# Editing a nanobody against a BLUF domain-containing protein

The nanobody covers a largely helical surface near the C-terminus of its target, a BLUF domain-containing protein from a Gammaproteobacteria bacterium. Hydrophobic side chains lie there among acidic and basic ones, and the starting design meets them mainly through its CDR2 and CDR3 loops. All structures and outcomes are computed, and none has been confirmed by experiment.

Target sequence: MFYMLYISSAAKPMNYDELTALLRQCRENNRQHDITGMLLYQHETFMQMLEGEKQAVLDLFDTIKNDSRHTGIHLVHSGDIDQRNFKDWSMGFFNMDRAGEFPEYKDFITENIALKSFREDSKKAYEFMTLFTMITPESFL

Starting nanobody: QVQLVETGGGLVQPGGSLRLSCTASGFDVSSYILTWYRQAPGKQRELVAVIFPSGSRTNYTDSVRGRFTISRDNTKNMVYLQMNSLKPEDTAVYYCNVFLSDSWGQGTQVTVSS

Co-folded model of the target and the binder:
Amino acid sequence: MFYMLYISSAAKPMNYDELTALLRQCRENNRQHDITGMLLYQHETFMQMLEGEKQAVLDLFDTIKNDSRHTGIHLVHSGDIDQRNFKDWSMGFFNMDRAGEFPEYKDFITENIALKSFREDSKKAYEFMTLFTMITPESFL
Amino acid sequence: QVQLVETGGGLVQPGGSLRLSCTASGFDVSSYILTWYRQAPGKQRELVAVIFPSGSRTNYTDSVRGRFTISRDNTKNMVYLQMNSLKPEDTAVYYCNVFLSDSWGQGTQVTVSS
Repeated sequence: MFYMLYISSAAKPMNYDELTALLRQCRENNRQHDITGMLLYQHETFMQMLEGEKQAVLDLFDTIKNDSRHTGIHLVHSGDIDQRNFKDWSMGFFNMDRAGEFPEYKDFITENIALKSFREDSKKAYEFMTLFTMITPESFL
Repeated sequence: QVQLVETGGGLVQPGGSLRLSCTASGFDVSSYILTWYRQAPGKQRELVAVIFPSGSRTNYTDSVRGRFTISRDNTKNMVYLQMNSLKPEDTAVYYCNVFLSDSWGQGTQVTVSS
């Protein structure tokens, strides 16, 4: 099993309808290729983990690199894993900008963590995404 | 001086219990996500449990879920790990930390053996 973790900048701030359309596309494609993962969004920044068969993940990443909805794609980590971290999700989603609207997530997001800072610290980006493997967040749009 | 010190480790039989403590000094833990990690010989350090600043949100790695409980006492500047139904595979050095910190203490050894 192979994984990739990358971070990128949204080309513009994304609203609810745009994020919903993005998620629908990601989930449909991932189901067809047996890919699982998690997508985080905060302040025009995406961070995404993809898991699956190596060539399928690599092919999807090539497609992602050409998507006009984001720029500045930075590969944080990739490698082999024994088992999926997000096995129940064709694409999990968490909008960190909306975490404060849900008391159960307020402490998690609003005070200590900025996704864009992870461009400069790959180790911490991986550790943060690993925390999400221990959390089963619902989609927040 | 900022410091996190782990205590409470020891030798215990399978099925036994231990309570680990972590004392912070030089800073206030109340606004931080706090964690327990463990490292078995020859293995990478792994996340075991996490607790958020309010104490109401916690999570665990699958291998310890239902057996371990993380808690915090912000007035004492402490975080705890209650470890029940211990198994030989829980044998490791246990570390507490602030989430995303690169600074590790010496940890406390837990050995589960008959």

Residues are numbered sequentially along each chain, without an antibody numbering scheme. Each mutant is made from, and compared with, the best design so far, called the current lead.

## G55T

Gly55, in the binder's CDR2, has no lasting contact with the target. The G55T mutant is predicted to bind better than the starting design and becomes the current lead.

Thr55 makes no lasting contact either, but the binder's Ile33 now meets target Asp107 and Phe108, and its Leu100 reaches Glu127. The benefit seems indirect, perhaps because a small branched residue restrains the loop.

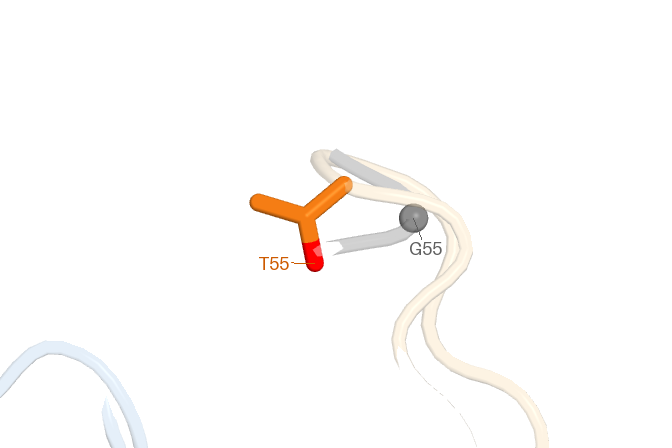
The G55T site, with no target residue near enough to draw; close-ups show old side chains in gray, new ones in orange and target residues in blue. These views use one predicted model apiece and draw its polar contacts as dashes; the description keeps to bonds found in a majority of the models.

## V50H

In the lead, Val50 of CDR2 rests against target Leu131 and Met134. Should V50H be made, recognition of the target is expected to deteriorate.

The mutant cannot be placed on the target with confidence. A larger, polar ring is probably ill suited to these hydrophobic neighbors.

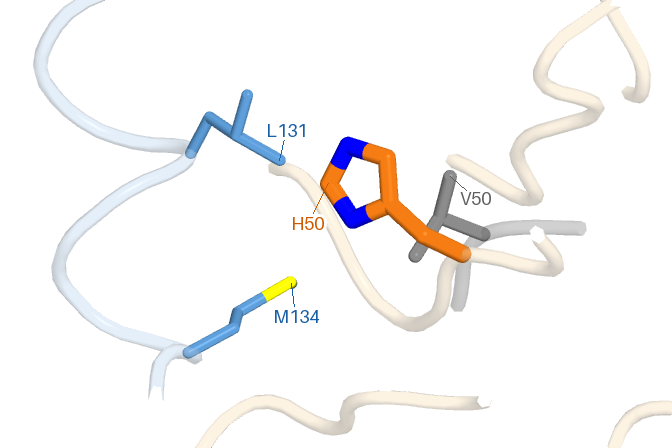
V50H beside target Leu131 and Met134.

## F52V

The binder's Phe52, also in CDR2, lies against target Asp107 and Ile135. Owing to F52V, the modelled complex weakens, and Phe52 stays.

No reliable binding geometry emerges. Valine is hydrophobic, but is likely too short to cover the surface that the ring spans.

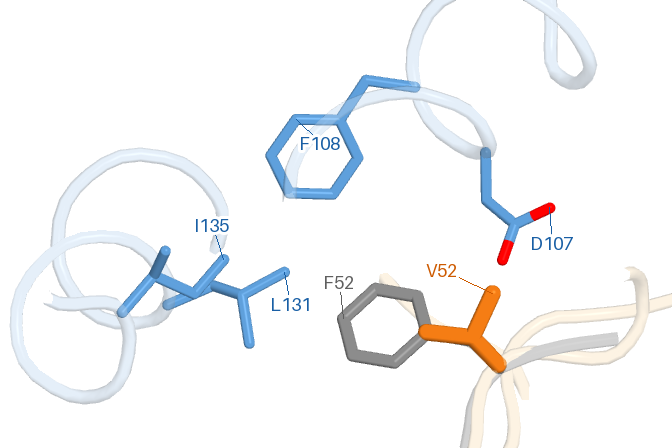
F52V laid onto the earlier design's pose, with target Asp107, Phe108, Leu131 and Ile135.

## F52W

The same phenylalanine, with its contacts to Asp107 and Ile135, is next replaced by tryptophan. This mutant is predicted to be a better binder than the current lead, and replaces it.

Trp52 gives up Ile135 but spans target Glu104, Asp107, Phe108 and Leu131, while the binder's Thr55 now touches Pro103. Together with the valine result, this suggests a site that rewards a broad aromatic face.

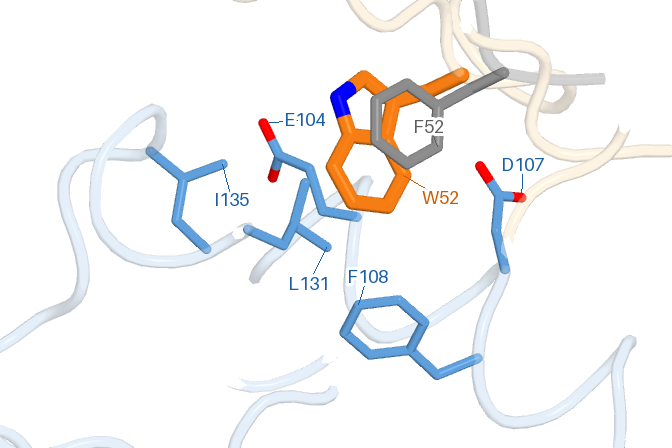
F52W among target Glu104, Asp107, Phe108, Leu131 and Ile135.

## L100Y

Leu100, in the binder's CDR3, sits among target Ile113, Phe118, Lys124 and Phe128, and its backbone hydrogen bonds to Lys124. With L100Y, predicted recognition deteriorates sharply.

The mutant's position on the target is uncertain. This mostly hydrophobic pocket plausibly fits leucine but cannot accept a longer, rigid ring with a polar tip.

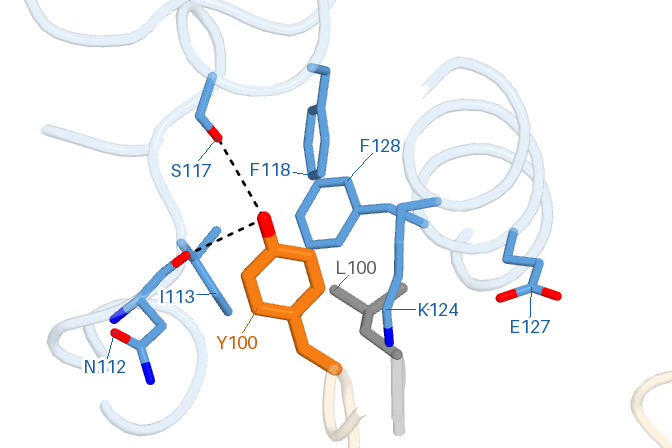
L100Y with surrounding target residues, including Ile113, Phe118, Lys124 and Phe128.

## F99Y

Its CDR3 neighbor Phe99 contacts target Glu127, Phe128 and Leu131. Owing to F99Y, the complex is computed to weaken greatly.

Again there is no dependable model of the bound state. The edit adds only a hydroxyl, so the site may lack either room or a hydrogen-bonding partner for it.

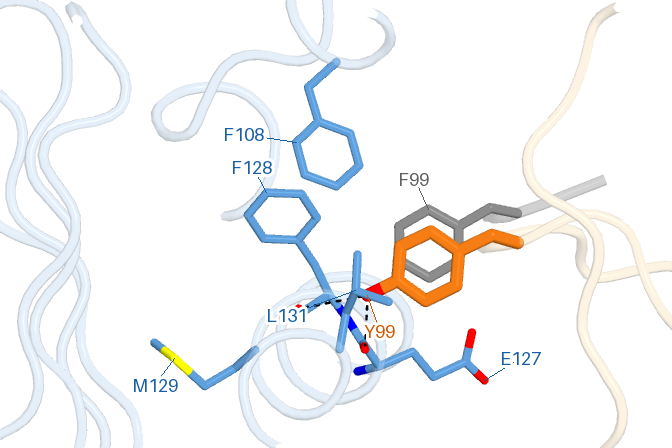
F99Y near target Phe108, Glu127, Phe128, Met129 and Leu131.

## N59L

Asn59 of CDR2 touches target Met134 and hydrogen bonds to its backbone. The N59L mutant is predicted to bind less well than the current lead.

Leucine still touches Met134, but its side chain cannot hydrogen bond. The binder's Ile33 loses Asp107 and Phe108, and its Tyr37 loses Glu127. Gains at binder positions 50, 55 and 57 apparently fail to compensate, suggesting that the amide helps to seat the nanobody.

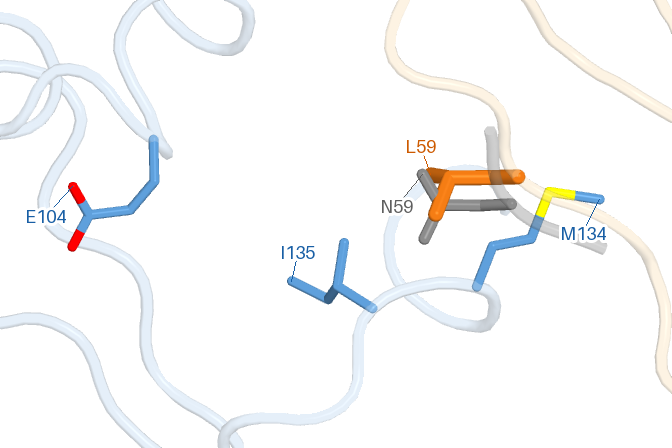
N59L with target Glu104, Met134 and Ile135.

## S56G

Ser56, in the binder's CDR2, does not engage the target consistently. Should S56G be made, recognition is expected to improve, and the edit is carried forward.

Gly56 is no more engaged, yet the backbone of binder Ile33 gains a hydrogen bond to target Glu111, and Val50 gains contact with Met134. Glycine allows backbone angles that other residues disfavor, which may let the loop settle more comfortably.

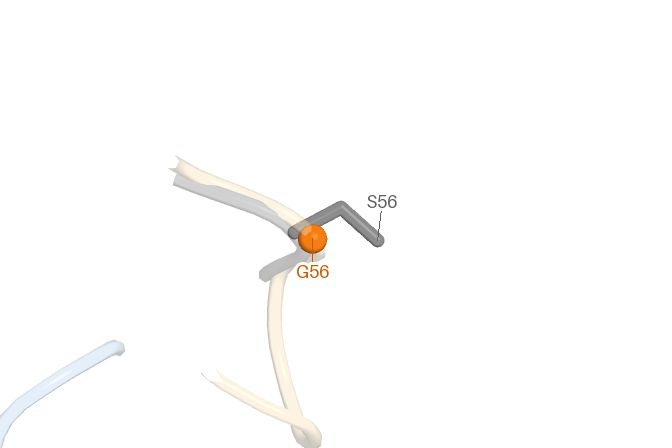
The S56G site, with no target residue close enough to appear.

## R57A

Arg57 of CDR2 lies against target Glu104 and forms a salt bridge with it. After R57A, the modelled complex holds about as well as before, and the lead is unchanged.

Ala57 keeps no regular contact. The salt bridge seems to contribute little, as is common for charge pairs that must compete with water.

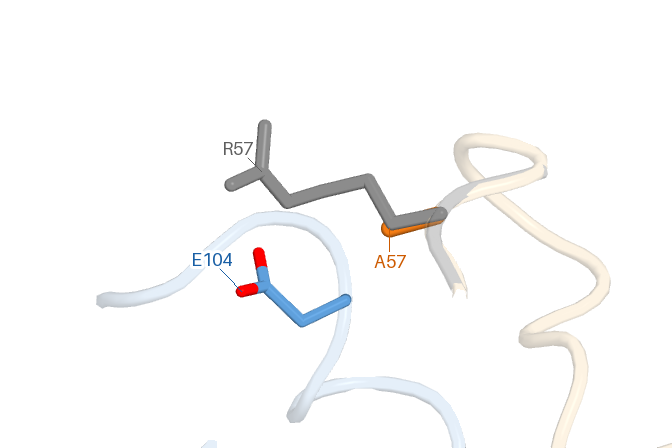
R57A and target Glu104.

## F99N

The binder's Phe99, which meets target Glu127, Phe128 and Leu131, now becomes asparagine. This mutant is predicted to be a far worse binder than the current lead.

The nanobody moves on the target, leaving Asn99 just brushing Ile113 and Lys124. Binder Leu100 picks up Leu131, but Ile33 loses Asp107 and Glu111. Since tyrosine also fares badly, the site appears to need a wholly nonpolar ring.

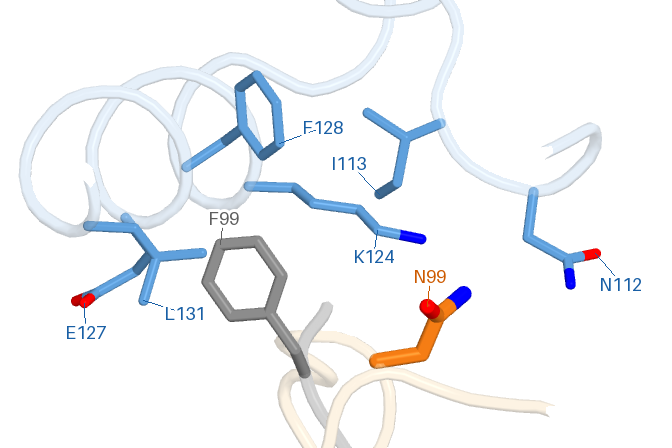
F99N with target residues including Ile113, Lys124, Glu127, Phe128 and Leu131.

## S31K

Ser31, in the binder's CDR1, only grazes target Glu111. Should S31K be made, recognition is expected to continue essentially unaltered, so the edit is not kept.

Lys31 likewise grazes Glu111, while the Ile33 hydrogen bond and the contact of Val50 with Met134 disappear. The new charge is probably too peripheral to pair with the glutamate.

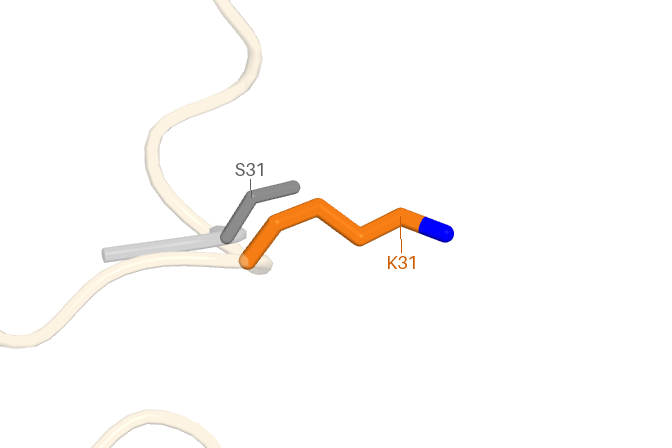
The S31K site, where no target residue lies within drawing range.

## I33L

Ile33 of CDR1 contacts target Asp107, Phe108 and Glu111, with a backbone hydrogen bond to the last. With I33L, the complex is computed to remain about as strong, and the lead keeps isoleucine.

Leu33 meets Phe108 and Leu131, and binder Phe99 also reaches Phe108, but Trp52, Pro53 and Ser54 lose contacts with Asp107. Added hydrophobic contact seems to balance a looser hold on the aspartate.

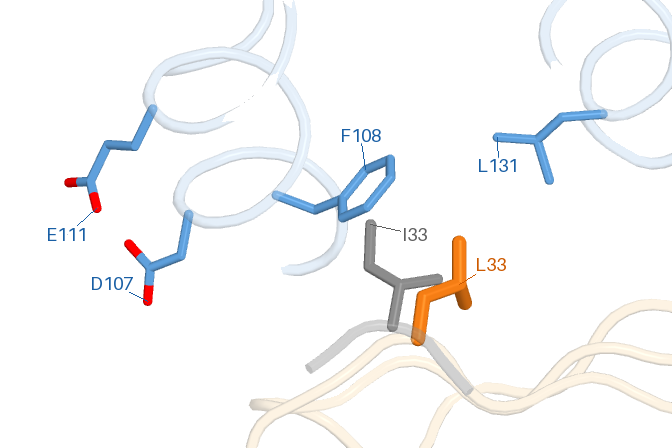
I33L among target Asp107, Phe108, Glu111 and Leu131.

## P53V and L100E

In CDR2, Pro53 touches target Asp107; in CDR3, Leu100 touches Ile113, Phe118, Lys124, Glu127 and Phe128. The mutant combining P53V and L100E is predicted to bind far worse than the current lead.

The nanobody is displaced, Val53 loses touch with the target, and Glu100 merely skims Phe108, Asn112 and Lys124. A charge in the hydrophobic pocket is a plausible cause, but losing proline could also alter CDR2, and the effects cannot be separated.

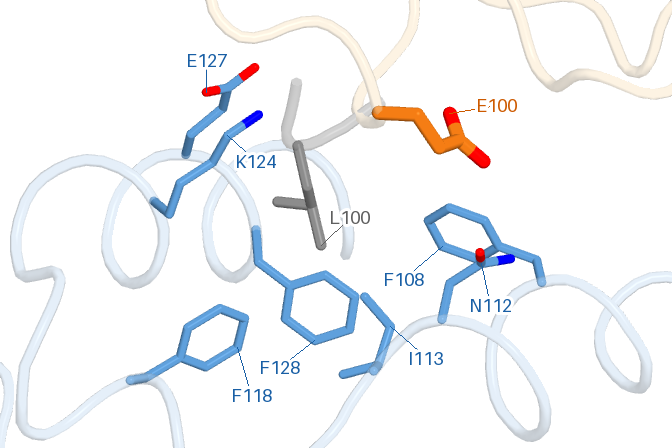
L100E with target residues including Phe108, Ile113, Phe118, Lys124 and Phe128.

## T55K

The binder's Thr55 by now rests on target Pro103 and Glu104. Should T55K be made, recognition is expected to deteriorate severely.

Despite the nearby glutamate, Lys55 finds no stable partner, and binder Ile33 loses its contacts with Asp107 and Phe108 and its hydrogen bond to Glu111. Threonine, favored over both glycine and lysine, may support the loop through its compact, branched shape.

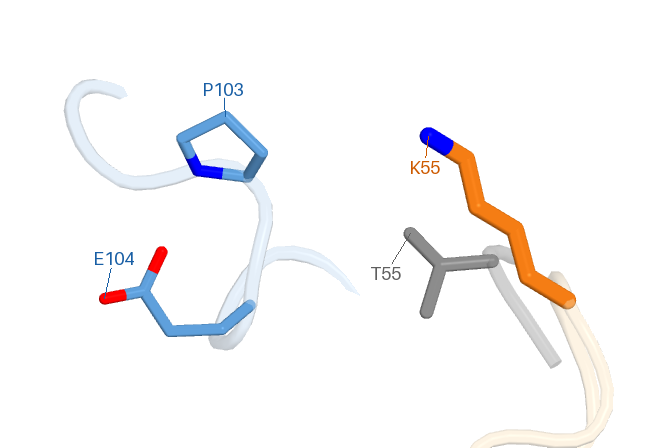
T55K beside target Pro103 and Glu104.

## I33L and R57Y

Here I33L, at the residue meeting target Asp107, Phe108 and Glu111, accompanies R57Y, which replaces the salt bridge partner of Glu104. Owing to the pair, the modelled complex weakens.

Leu33 again meets Phe108 and Leu131, and Tyr57 makes no lasting contact. Binder Trp52 loses Asp107 and Leu131, and Leu100 loses Ile113. Because I33L and R57A are each neutral alone, the cost probably comes from the tyrosine or its combination with leucine, more than from the missing salt bridge.

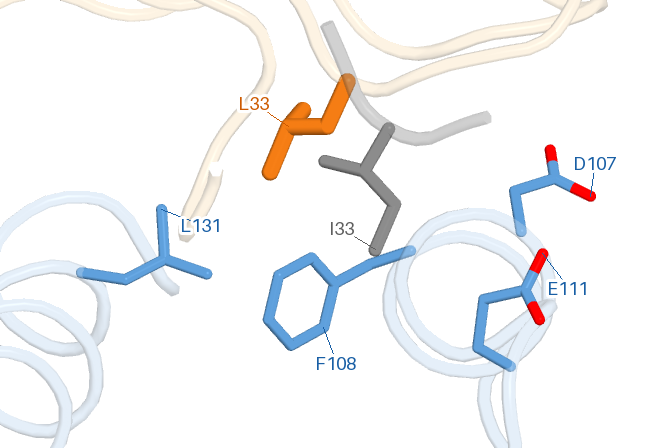
The I33L edit of this pair, with target Asp107, Phe108, Glu111 and Leu131.

## S31R and Y32R

Ser31 and Tyr32 of CDR1 both have only glancing contact with target Glu111. The mutant carrying S31R and Y32R is predicted to bind better than the current lead, and both edits are kept.

Arg31 remains marginal, whereas Arg32 lies along Glu111 and forms a salt bridge. This, with the neutral result for lysine at 31, points toward position 32, although neither arginine is tested alone.

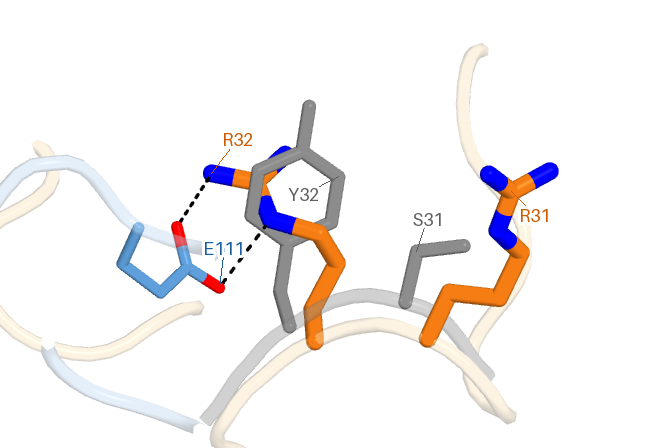
S31R and Y32R with target Glu111.

## I33V

The binder's Ile33, still against target Asp107, Phe108 and Glu111, is shortened to valine. With I33V, predicted recognition deteriorates, and the edit is dropped.

Val33 retains Glu111 and the backbone hydrogen bond but no longer reaches Asp107 or Phe108, and binder Val50 loses Leu131. Isoleucine and leucine both touch Phe108, so that reach appears to matter.

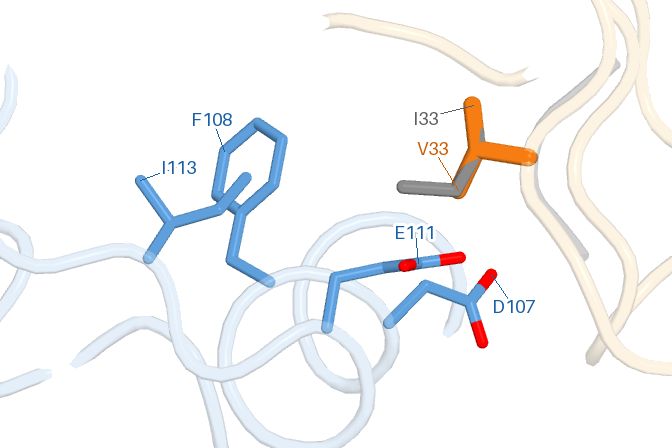
I33V near target Asp107, Phe108, Glu111 and Ile113.

## The resulting design

The best design overall carries S31R, Y32R, F52W, G55T and S56G. It is predicted to bind far better than the starting nanobody, and its interface is modelled with confidence.

Final nanobody: QVQLVETGGGLVQPGGSLRLSCTASGFDVSRRILTWYRQAPGKQRELVAVIWPSTGRTNYTDSVRGRFTISRDNTKNMVYLQMNSLKPEDTAVYYCNVFLSDSWGQGTQVTVSS

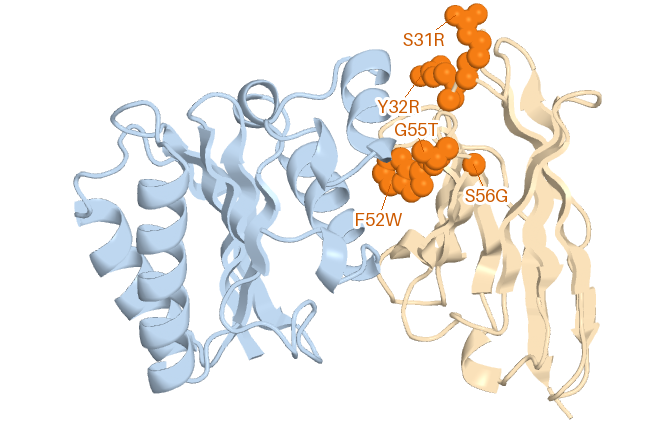
The whole final complex, with the target in pale blue, the binder in pale orange and the side chains that differ from the start as orange spheres.

## What this target wants from a binder

The predictions favor a closely fitted hydrophobic center. The binder's Phe99 covers target Phe128 and Leu131, and its Leu100 occupies the pocket lined by Ile113, Phe118 and Phe128. Position 52 does best with a large aromatic side chain, position 50 with small, nonpolar valine, and position 33 with isoleucine or leucine, long enough to reach target Phe108.

Around this center, they favor binder Thr55 and Gly56, probably for loop shape, asparagine at 59 beside target Met134, and the CDR1 arginine pair, in which Arg32 meets target Glu111. Position 31 also tolerates lysine, and position 57 alanine.

The edits they disfavor are polar groups at 50, 99 and 100, valine at 33 or 52, leucine at 59, lysine at 55, and tyrosine at 57 alongside Leu33. A nearby acidic residue on the target is not sufficient reason to add a positive charge, which seems to help only where it is positioned to pair.